A histidine at the end of a helix, just ahead of a phenylalanine and a proline, marked this site on acid stress protein IbaG from Gammaproteobacteria. The site also took in a second loop and neighbouring helices. The binder was a 117-residue nanobody.

Target sequence: MLGFASPCSSQLRTIPRLSNAVVSVNGMGMQVELIEQRLLEHFPSSDVKVNGDGSHFDVRVVSAAFLDLRAVKRQQLVYAAVNDWIKDGSLHAINIKALTPDEAQP

Starting nanobody: QVQLQESGGGLVQPGGSLRLSCAASGFTFSIPYMRWYRQAPGEEREFVAFIAIPFGITNYADSVKGRFTISRDNGKNTLYLQMNSLKPEDTAVYFCVALTRNDEESWGQGTQVTVSS

The predicted pose of the binder on its target:
């Protein structure tokens, strides 16, 4: 539950911020929480931190999945997890920091 | 709990080929990442090859790139390592390793590969 009452009047928002077919205010553009949830689905037990302003996102993923992988391969794994959003334009700019648990130690 | 069993090792001449197999059982649905490592006598274990099961993304150690190919048979829960152009330096015990979704590693018992010069 979103915790907001939806302003569902047809003229309250002429540009739908919520792109769902039913309610103009129900959906949001790409958000930190959506990216975090998707990354945790693909990298379970990882440490995921996403920051962003809706247009540009900084993503930090700490996972054993990256062990012995070069940076470009790690980025490929992260991109593959969100590729559908990249293809449809929902996710435009993403900066990835993909670390193993050992690399993430202070 | 995932269990892994390697097979396909043996004695081969330099320039020859072998195909290693790694049969996975247990909760294999939960294994998104698999690797081959090897260990020669008196040496530390060395990374050989990686595959991410979703998407087919692979990576190889420089020493084997172009000669070894990692793959998986989706229908049989079996990981393969095709090893071509074998060299005496490839002599080692080869281990199949699975990383589960909980970051737990499961290791096989290993299969010996010997390349005699």
């Amino acid at each position: 539950m979103l915790g907001f009452a939806s302003p569902c009047s047809s003229q309250l928002r002429t540009i739908p911020r919520l792109s769902n077919a039913v309610v103009s205010v129900n959906g949001m553009g790409m958000q930190v929480e959506l990216i975090e949830q998707r990354l945790l689905e693909h990298f379970p037990s990882s440490d995921v931190k996403v920051n962003g302003d809706g247009s540009h996102f900084d993503v930090r993923v700490v996972s054993a999945a990256f062990l012995d992988l070069r940076a470009v391969k790690r980025q490929q794994l992260v991109y593959a997890a969100v590729n559908d959003w990249i293809k449809d334009g929902s996710l435009h700019a993403i900066n990835i920091k993909a670390l193993t648990p050992d690399e993430a130690q202070p | 709990q995932v269990q892994l069993q390697e097979s396909g090792g043996g004695l081969v001449q330099p320039g020859g080929s072998l195909r290693l197999s790694c049969a996975a059982s247990g909760f294999t649905f939960s294994i998104p990442y698999m690797r081959w490592y090897r260990q020669a006598p008196g040496e530390e274990r060395e990374f050989v090859a990686f595959i991410a099961i979703p998407f087919g993304i692979t990576n190889y150690a420089d020493s084997v790139k172009g000669r070894f190919t990692i793959s998986r048979d989706n229908g049989k829960n079996t990981l393969y390592l095709q090893m071509n152009s074998l060299k005496p330096e490839d002599t080692a015990v080869y281990f199949c390793v699975a990383l589960t979704r909980n970051d737990e590693e499961s290791w096989g018992q290993g299969t010996q590969v010997t390349v005699s010069s």

All structures and changes in binding described here were computed, and none was measured. Residues were numbered sequentially along each chain, not by an antibody scheme. Each design was made from and compared with the reference, the best design up to that point, which at first was the starting nanobody.

## Design 1: position 35

Substituting R to L at position 35, in CDR1, made predicted binding much weaker. The arginine had hydrogen-bonded to the backbone of target A65 and L67 and rested against L67. Leucine cannot donate such bonds from its side chain, which probably explains why no reliable bound structure emerged.

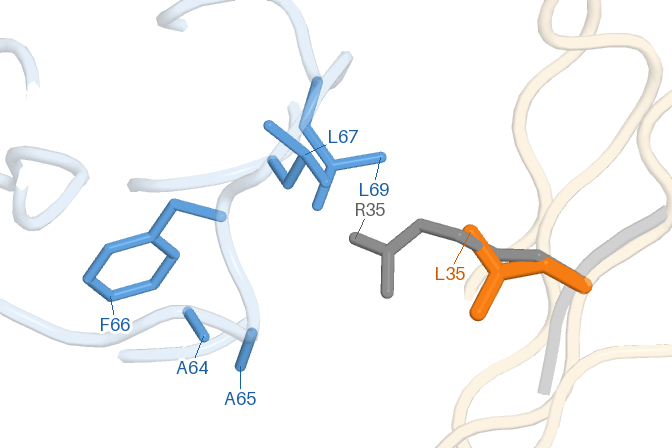
R to L at position 35, laid onto the earlier pose near target A65 and L67, with the old side chain gray, the new one orange and target residues blue. Only one of the repeated predictions is pictured each time, with dashes for its possible hydrogen bonds; a bond that most other predictions lack is treated as absent in the text.

## Design 2: positions 52, 55 and 101

A to I at position 52 and F to I at position 55, in CDR2, came with R to N at position 101, in CDR3. Predicted binding was weaker. Binder A52 had grazed target L77, F55 had lain against target H42 and A80, and R101 had met target P44 while its backbone bonded to S45. The new placement was uncertain, and no single substitution could be blamed.

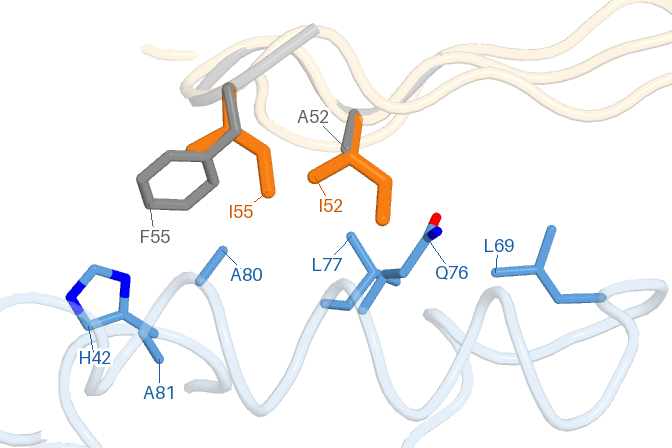
A to I at position 52 and F to I at position 55, laid onto the earlier pose near target H42, L77 and A80.

## Design 3: position 52

With A to W at position 52, predicted binding was stronger. Where alanine had only brushed target L77, tryptophan packed against H42, F43 and L77. Its broad ring apparently filled a mostly nonpolar space between the helices, outweighing the lost contacts of binder Y33 with target F43 and binder L99 with target A65. This design became the reference.

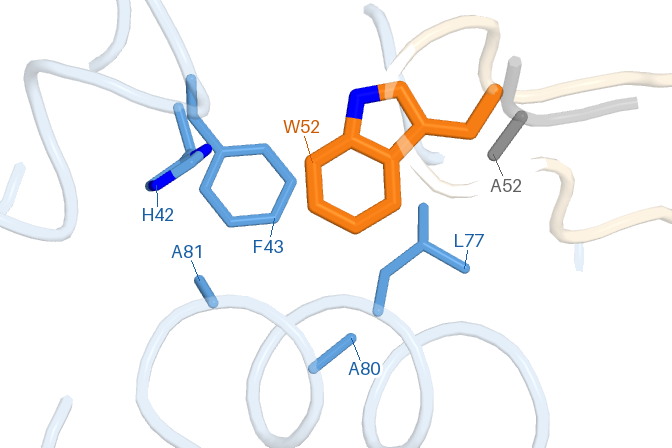
A to W at position 52, with target H42, F43 and L77.

## Design 4: position 32

P to Y at position 32, in CDR1, weakened predicted binding sharply. The proline had made no consistent contact, whereas tyrosine touched target H42 and P44 and hydrogen-bonded to the backbone of E41. These gains did not explain the result, and the substitution was dropped.

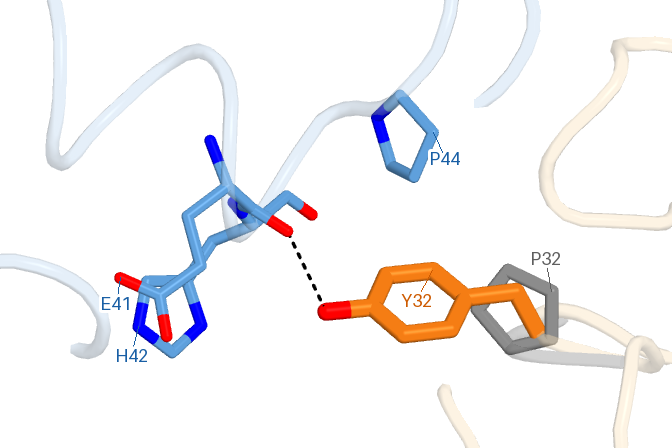
P to Y at position 32, with target E41, H42 and P44.

## Design 5: positions 55, 58 and 99

This design combined F to M at position 55, T to G at position 58 and L to V at position 99. Predicted binding fell far below the reference. Binder F55 had covered target H42 and A80, the backbone of binder T58 had bonded to target K73, and binder L99 had touched target A64. No dependable pose remained. Glycine may have loosened the backbone, or valine lacked reach, but the effects could not be separated.

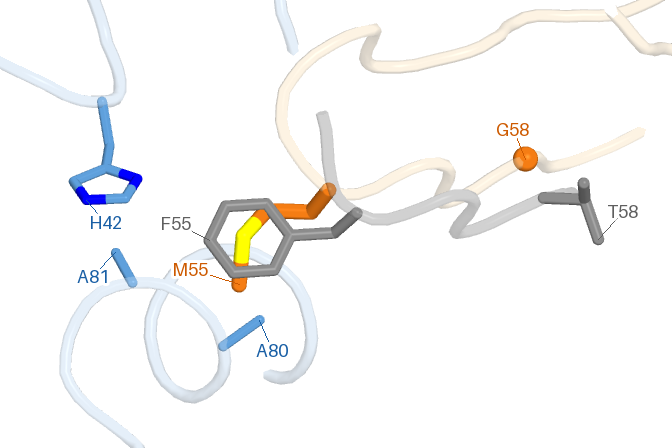
F to M at position 55 and T to G at position 58, with target H42, A80 and A81.

## Design 6: position 33

Y to F at position 33, in CDR1, gave much stronger predicted binding. The tyrosine had hydrogen-bonded to the backbone of target H42 and packed against A65. Phenylalanine gave up that bond, kept A65 and reached target F43, while binder L99 regained target A65. Without its hydroxyl, the ring probably sat more comfortably on this nonpolar patch. The design, carrying F33 and W52, became the reference.

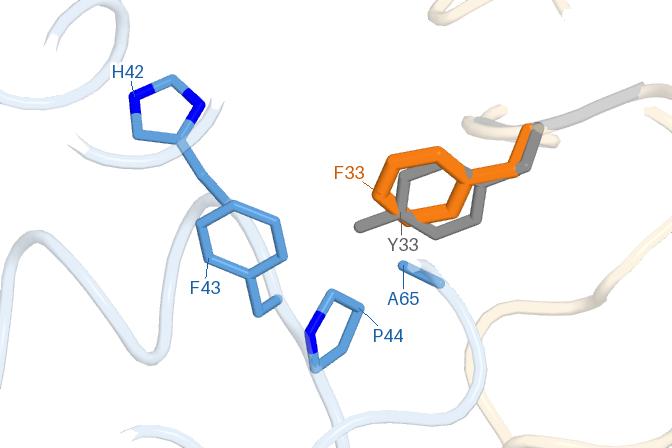
Y to F at position 33, with target H42, F43, P44 and A65.

## Design 7: position 32

P to Y at position 32, now beside binder F33, left predicted binding much weaker. Unlike the proline, the tyrosine reached target P44, but binder L99 lost target A65. Adjacent aromatic rings at positions 32 and 33, present in design 4 as well, may have crowded the loop.

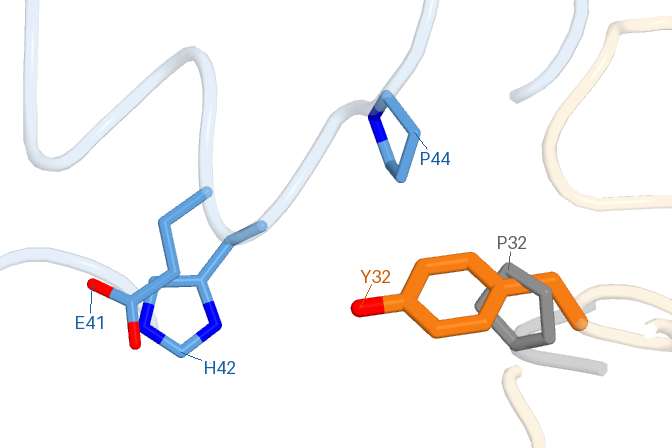
P to Y at position 32, with target E41, H42 and P44.

## Design 8: position 52

Predicted binding dropped steeply with W to Q at position 52. In the reference, tryptophan had spanned target H42, F43, L77 and A81. With glutamine, the nanobody could not be placed reliably, suggesting that a smaller, polar side chain was a poor match for that space.

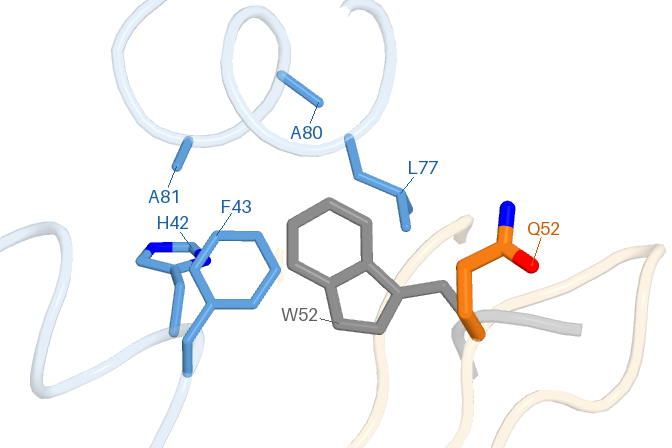
W to Q at position 52, with target H42, F43, L77 and A81.

## Design 9: position 55

F to L at position 55 left predicted binding essentially unchanged. Phenylalanine had packed against target H42 and A80, while leucine only skimmed H42. The ring's contacts therefore seemed to contribute little. The reference was kept.

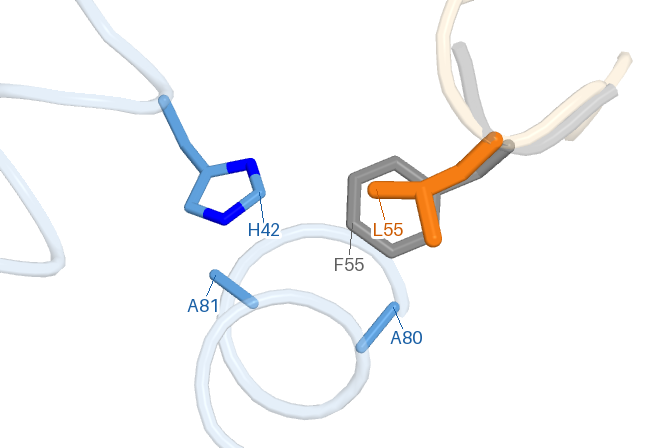
F to L at position 55, with target H42, A80 and A81.

## Design 10: position 50

After F to L at position 50, in CDR2, predicted binding was far weaker. Phenylalanine had bridged target L69 and L77, and leucine held only L69. The exchange tolerated at position 55 was costly here, probably because the ring's size was needed to reach both leucines.

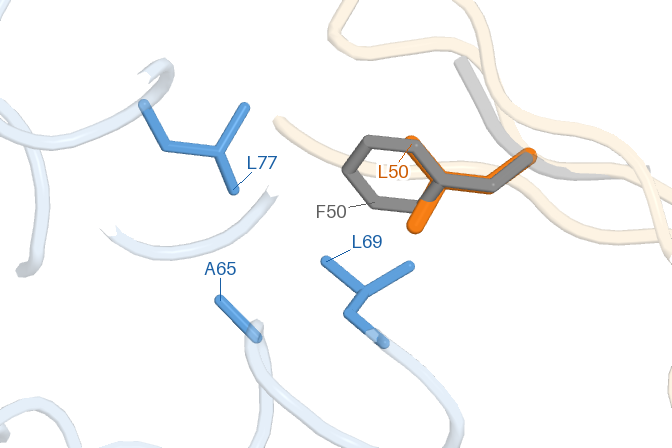
F to L at position 50, with target A65, L69 and L77.

## Design 11: positions 52, 55 and 101

Together, W to Q at position 52, F to L at position 55 and R to Y at position 101 greatly weakened predicted binding. The original residues had engaged the target from H42 to S45 and along the helix bearing L77, but the variant had no trustworthy pose. Design 8 suggested that losing the tryptophan was enough, leaving the effect of binder Y101 unknown.

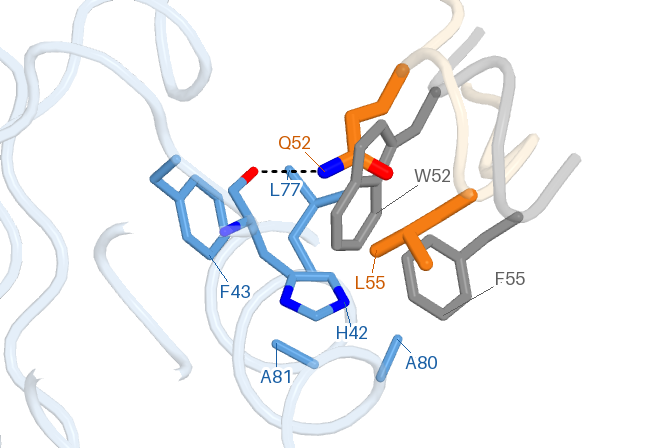
W to Q at position 52 and F to L at position 55, with target H42, F43, L77 and A80.

## Design 12: position 29

F to S at position 29, in CDR1, made no clear difference to predicted binding. Neither side chain kept a contact with the target, so even this large chemical change had little to act on. It was not carried forward.

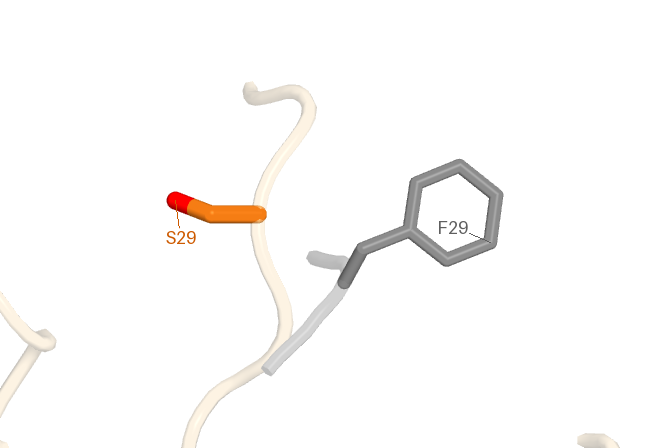
F to S at position 29, with no target residue close enough to be drawn.

## Design 13: position 102

Predicted binding held about level with N to Y at position 102, in CDR3. Both residues merely grazed target S45, so the added ring apparently found no surface to bury. The reference stood.

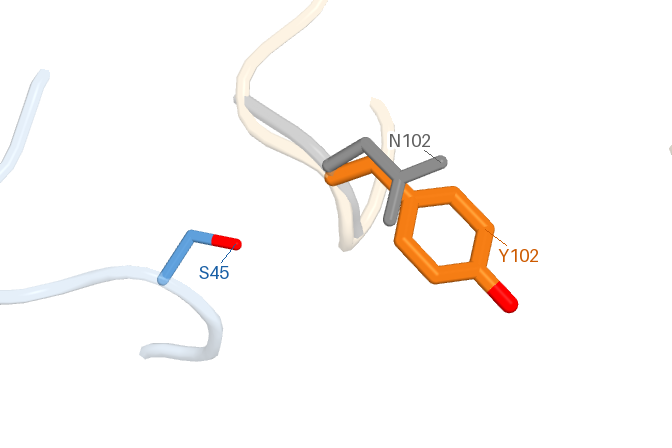
N to Y at position 102, with target S45.

## Design 14: positions 32, 33 and 55

P to Y at position 32, F to V at position 33 and F to L at position 55 jointly made predicted binding stronger. In place of the uninvolved proline, binder Y32 packed against target P44 and A65 and hydrogen-bonded to S63. Binder V33 kept target A65 but lost F43, and binder L55 kept target A80 but lost H42. Binder R35 added a bond to the backbone of target A64 and stopped packing on L67, while binder L99 lost target A65.

Tyrosine at position 32 had been harmful beside an aromatic residue at 33, so the smaller valine may have made room for it. Valine was never tried alone, however, and the gain belonged to the combination. This design became the reference.

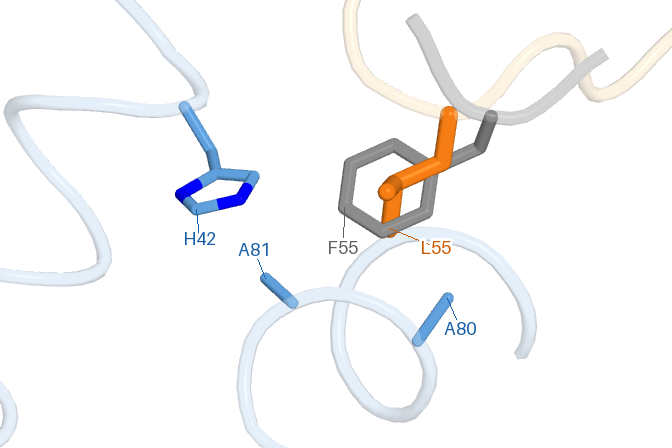
F to L at position 55, with target H42, A80 and A81.

## Design 15: positions 50, 57 and 103

F to K at position 50, I to W at position 57 and D to F at position 103 produced much weaker predicted binding. Binder F50 had packed against target L69 and L77, binder I57 against target L77, and binder D103 against target S45. The new arrangement was unresolved. A charge between the leucines was a plausible cause, though either added ring could have contributed.

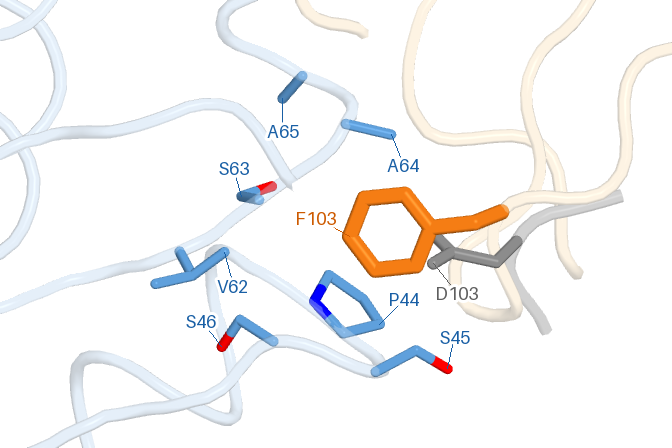
D to F at position 103, laid onto the earlier pose near target P44, S45 and A64.

## Design 16: positions 35, 50 and 54

With R to S at position 35, F to Q at position 50 and P to N at position 54, predicted binding was far weaker. Binder R35 had bonded to the backbone of target A64, A65 and L67, F50 had bridged the target's leucines, and P54 had brushed target H42. No credible pose was found. Positions 35 and 50 had each proved sensitive alone, so both were likely contributors.

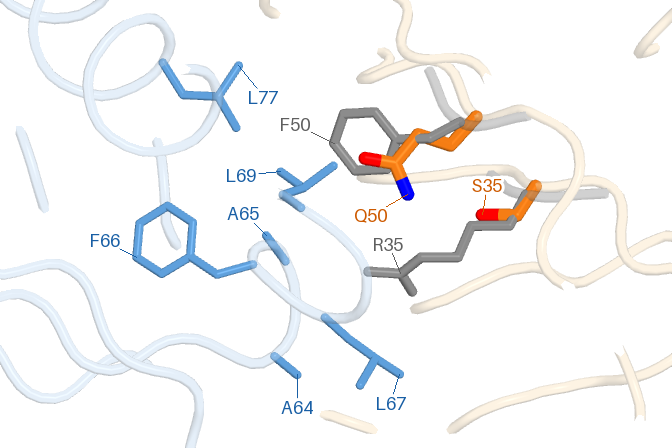
R to S at position 35 and F to Q at position 50, laid onto the earlier pose near target A65, L67, L69 and L77.

## The resulting nanobody

Design 14 was the best overall, with a confidently modelled interface and far stronger predicted binding than the start. It differed from the start at binder Y32, V33, W52 and L55.

Final sequence: QVQLQESGGGLVQPGGSLRLSCAASGFTFSIYVMRWYRQAPGEEREFVAFIWIPLGITNYADSVKGRFTISRDNGKNTLYLQMNSLKPEDTAVYFCVALTRNDEESWGQGTQVTVSS

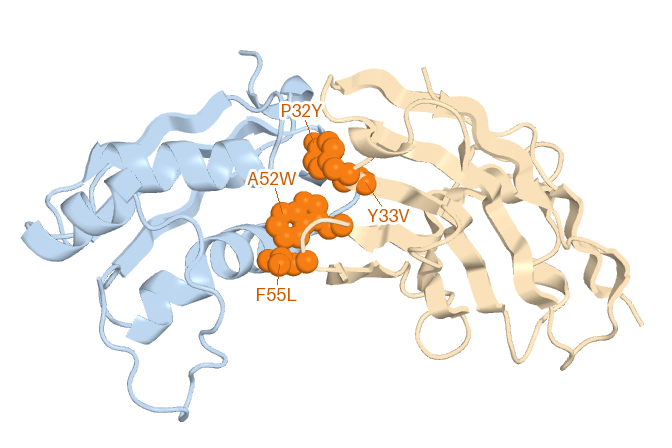
The whole final complex, with the target pale blue, the binder pale orange and the side chains that differ from the start as orange spheres.

## What the target wanted

The predictions favored large aromatic side chains on the target's nonpolar patch: binder F50 across target L69 and L77, and binder W52 against target H42, F43 and L77. They also favored a long hydrogen-bond donor, binder R35, facing the target backbone at A64, A65 and L67. In CDR1, F was preferred to Y at position 33 beside P32, and the best design paired Y32 with the small, nonpolar V33.

Other contacts were present but never tested singly. Binder Y37 and F47 met target D68, binder T58 and N59 met target K73, and binder L99, R101 and D103 touched target A64, P44 and S45. Binder D62 formed a salt bridge with target R70, although binder K65 placed a like charge nearby. Binder positions 29, 55 and 102 tolerated the single substitutions tried.

The predictions argued against removing R35, shrinking F50, making position 52 polar, or placing Y32 beside another aromatic ring at position 33.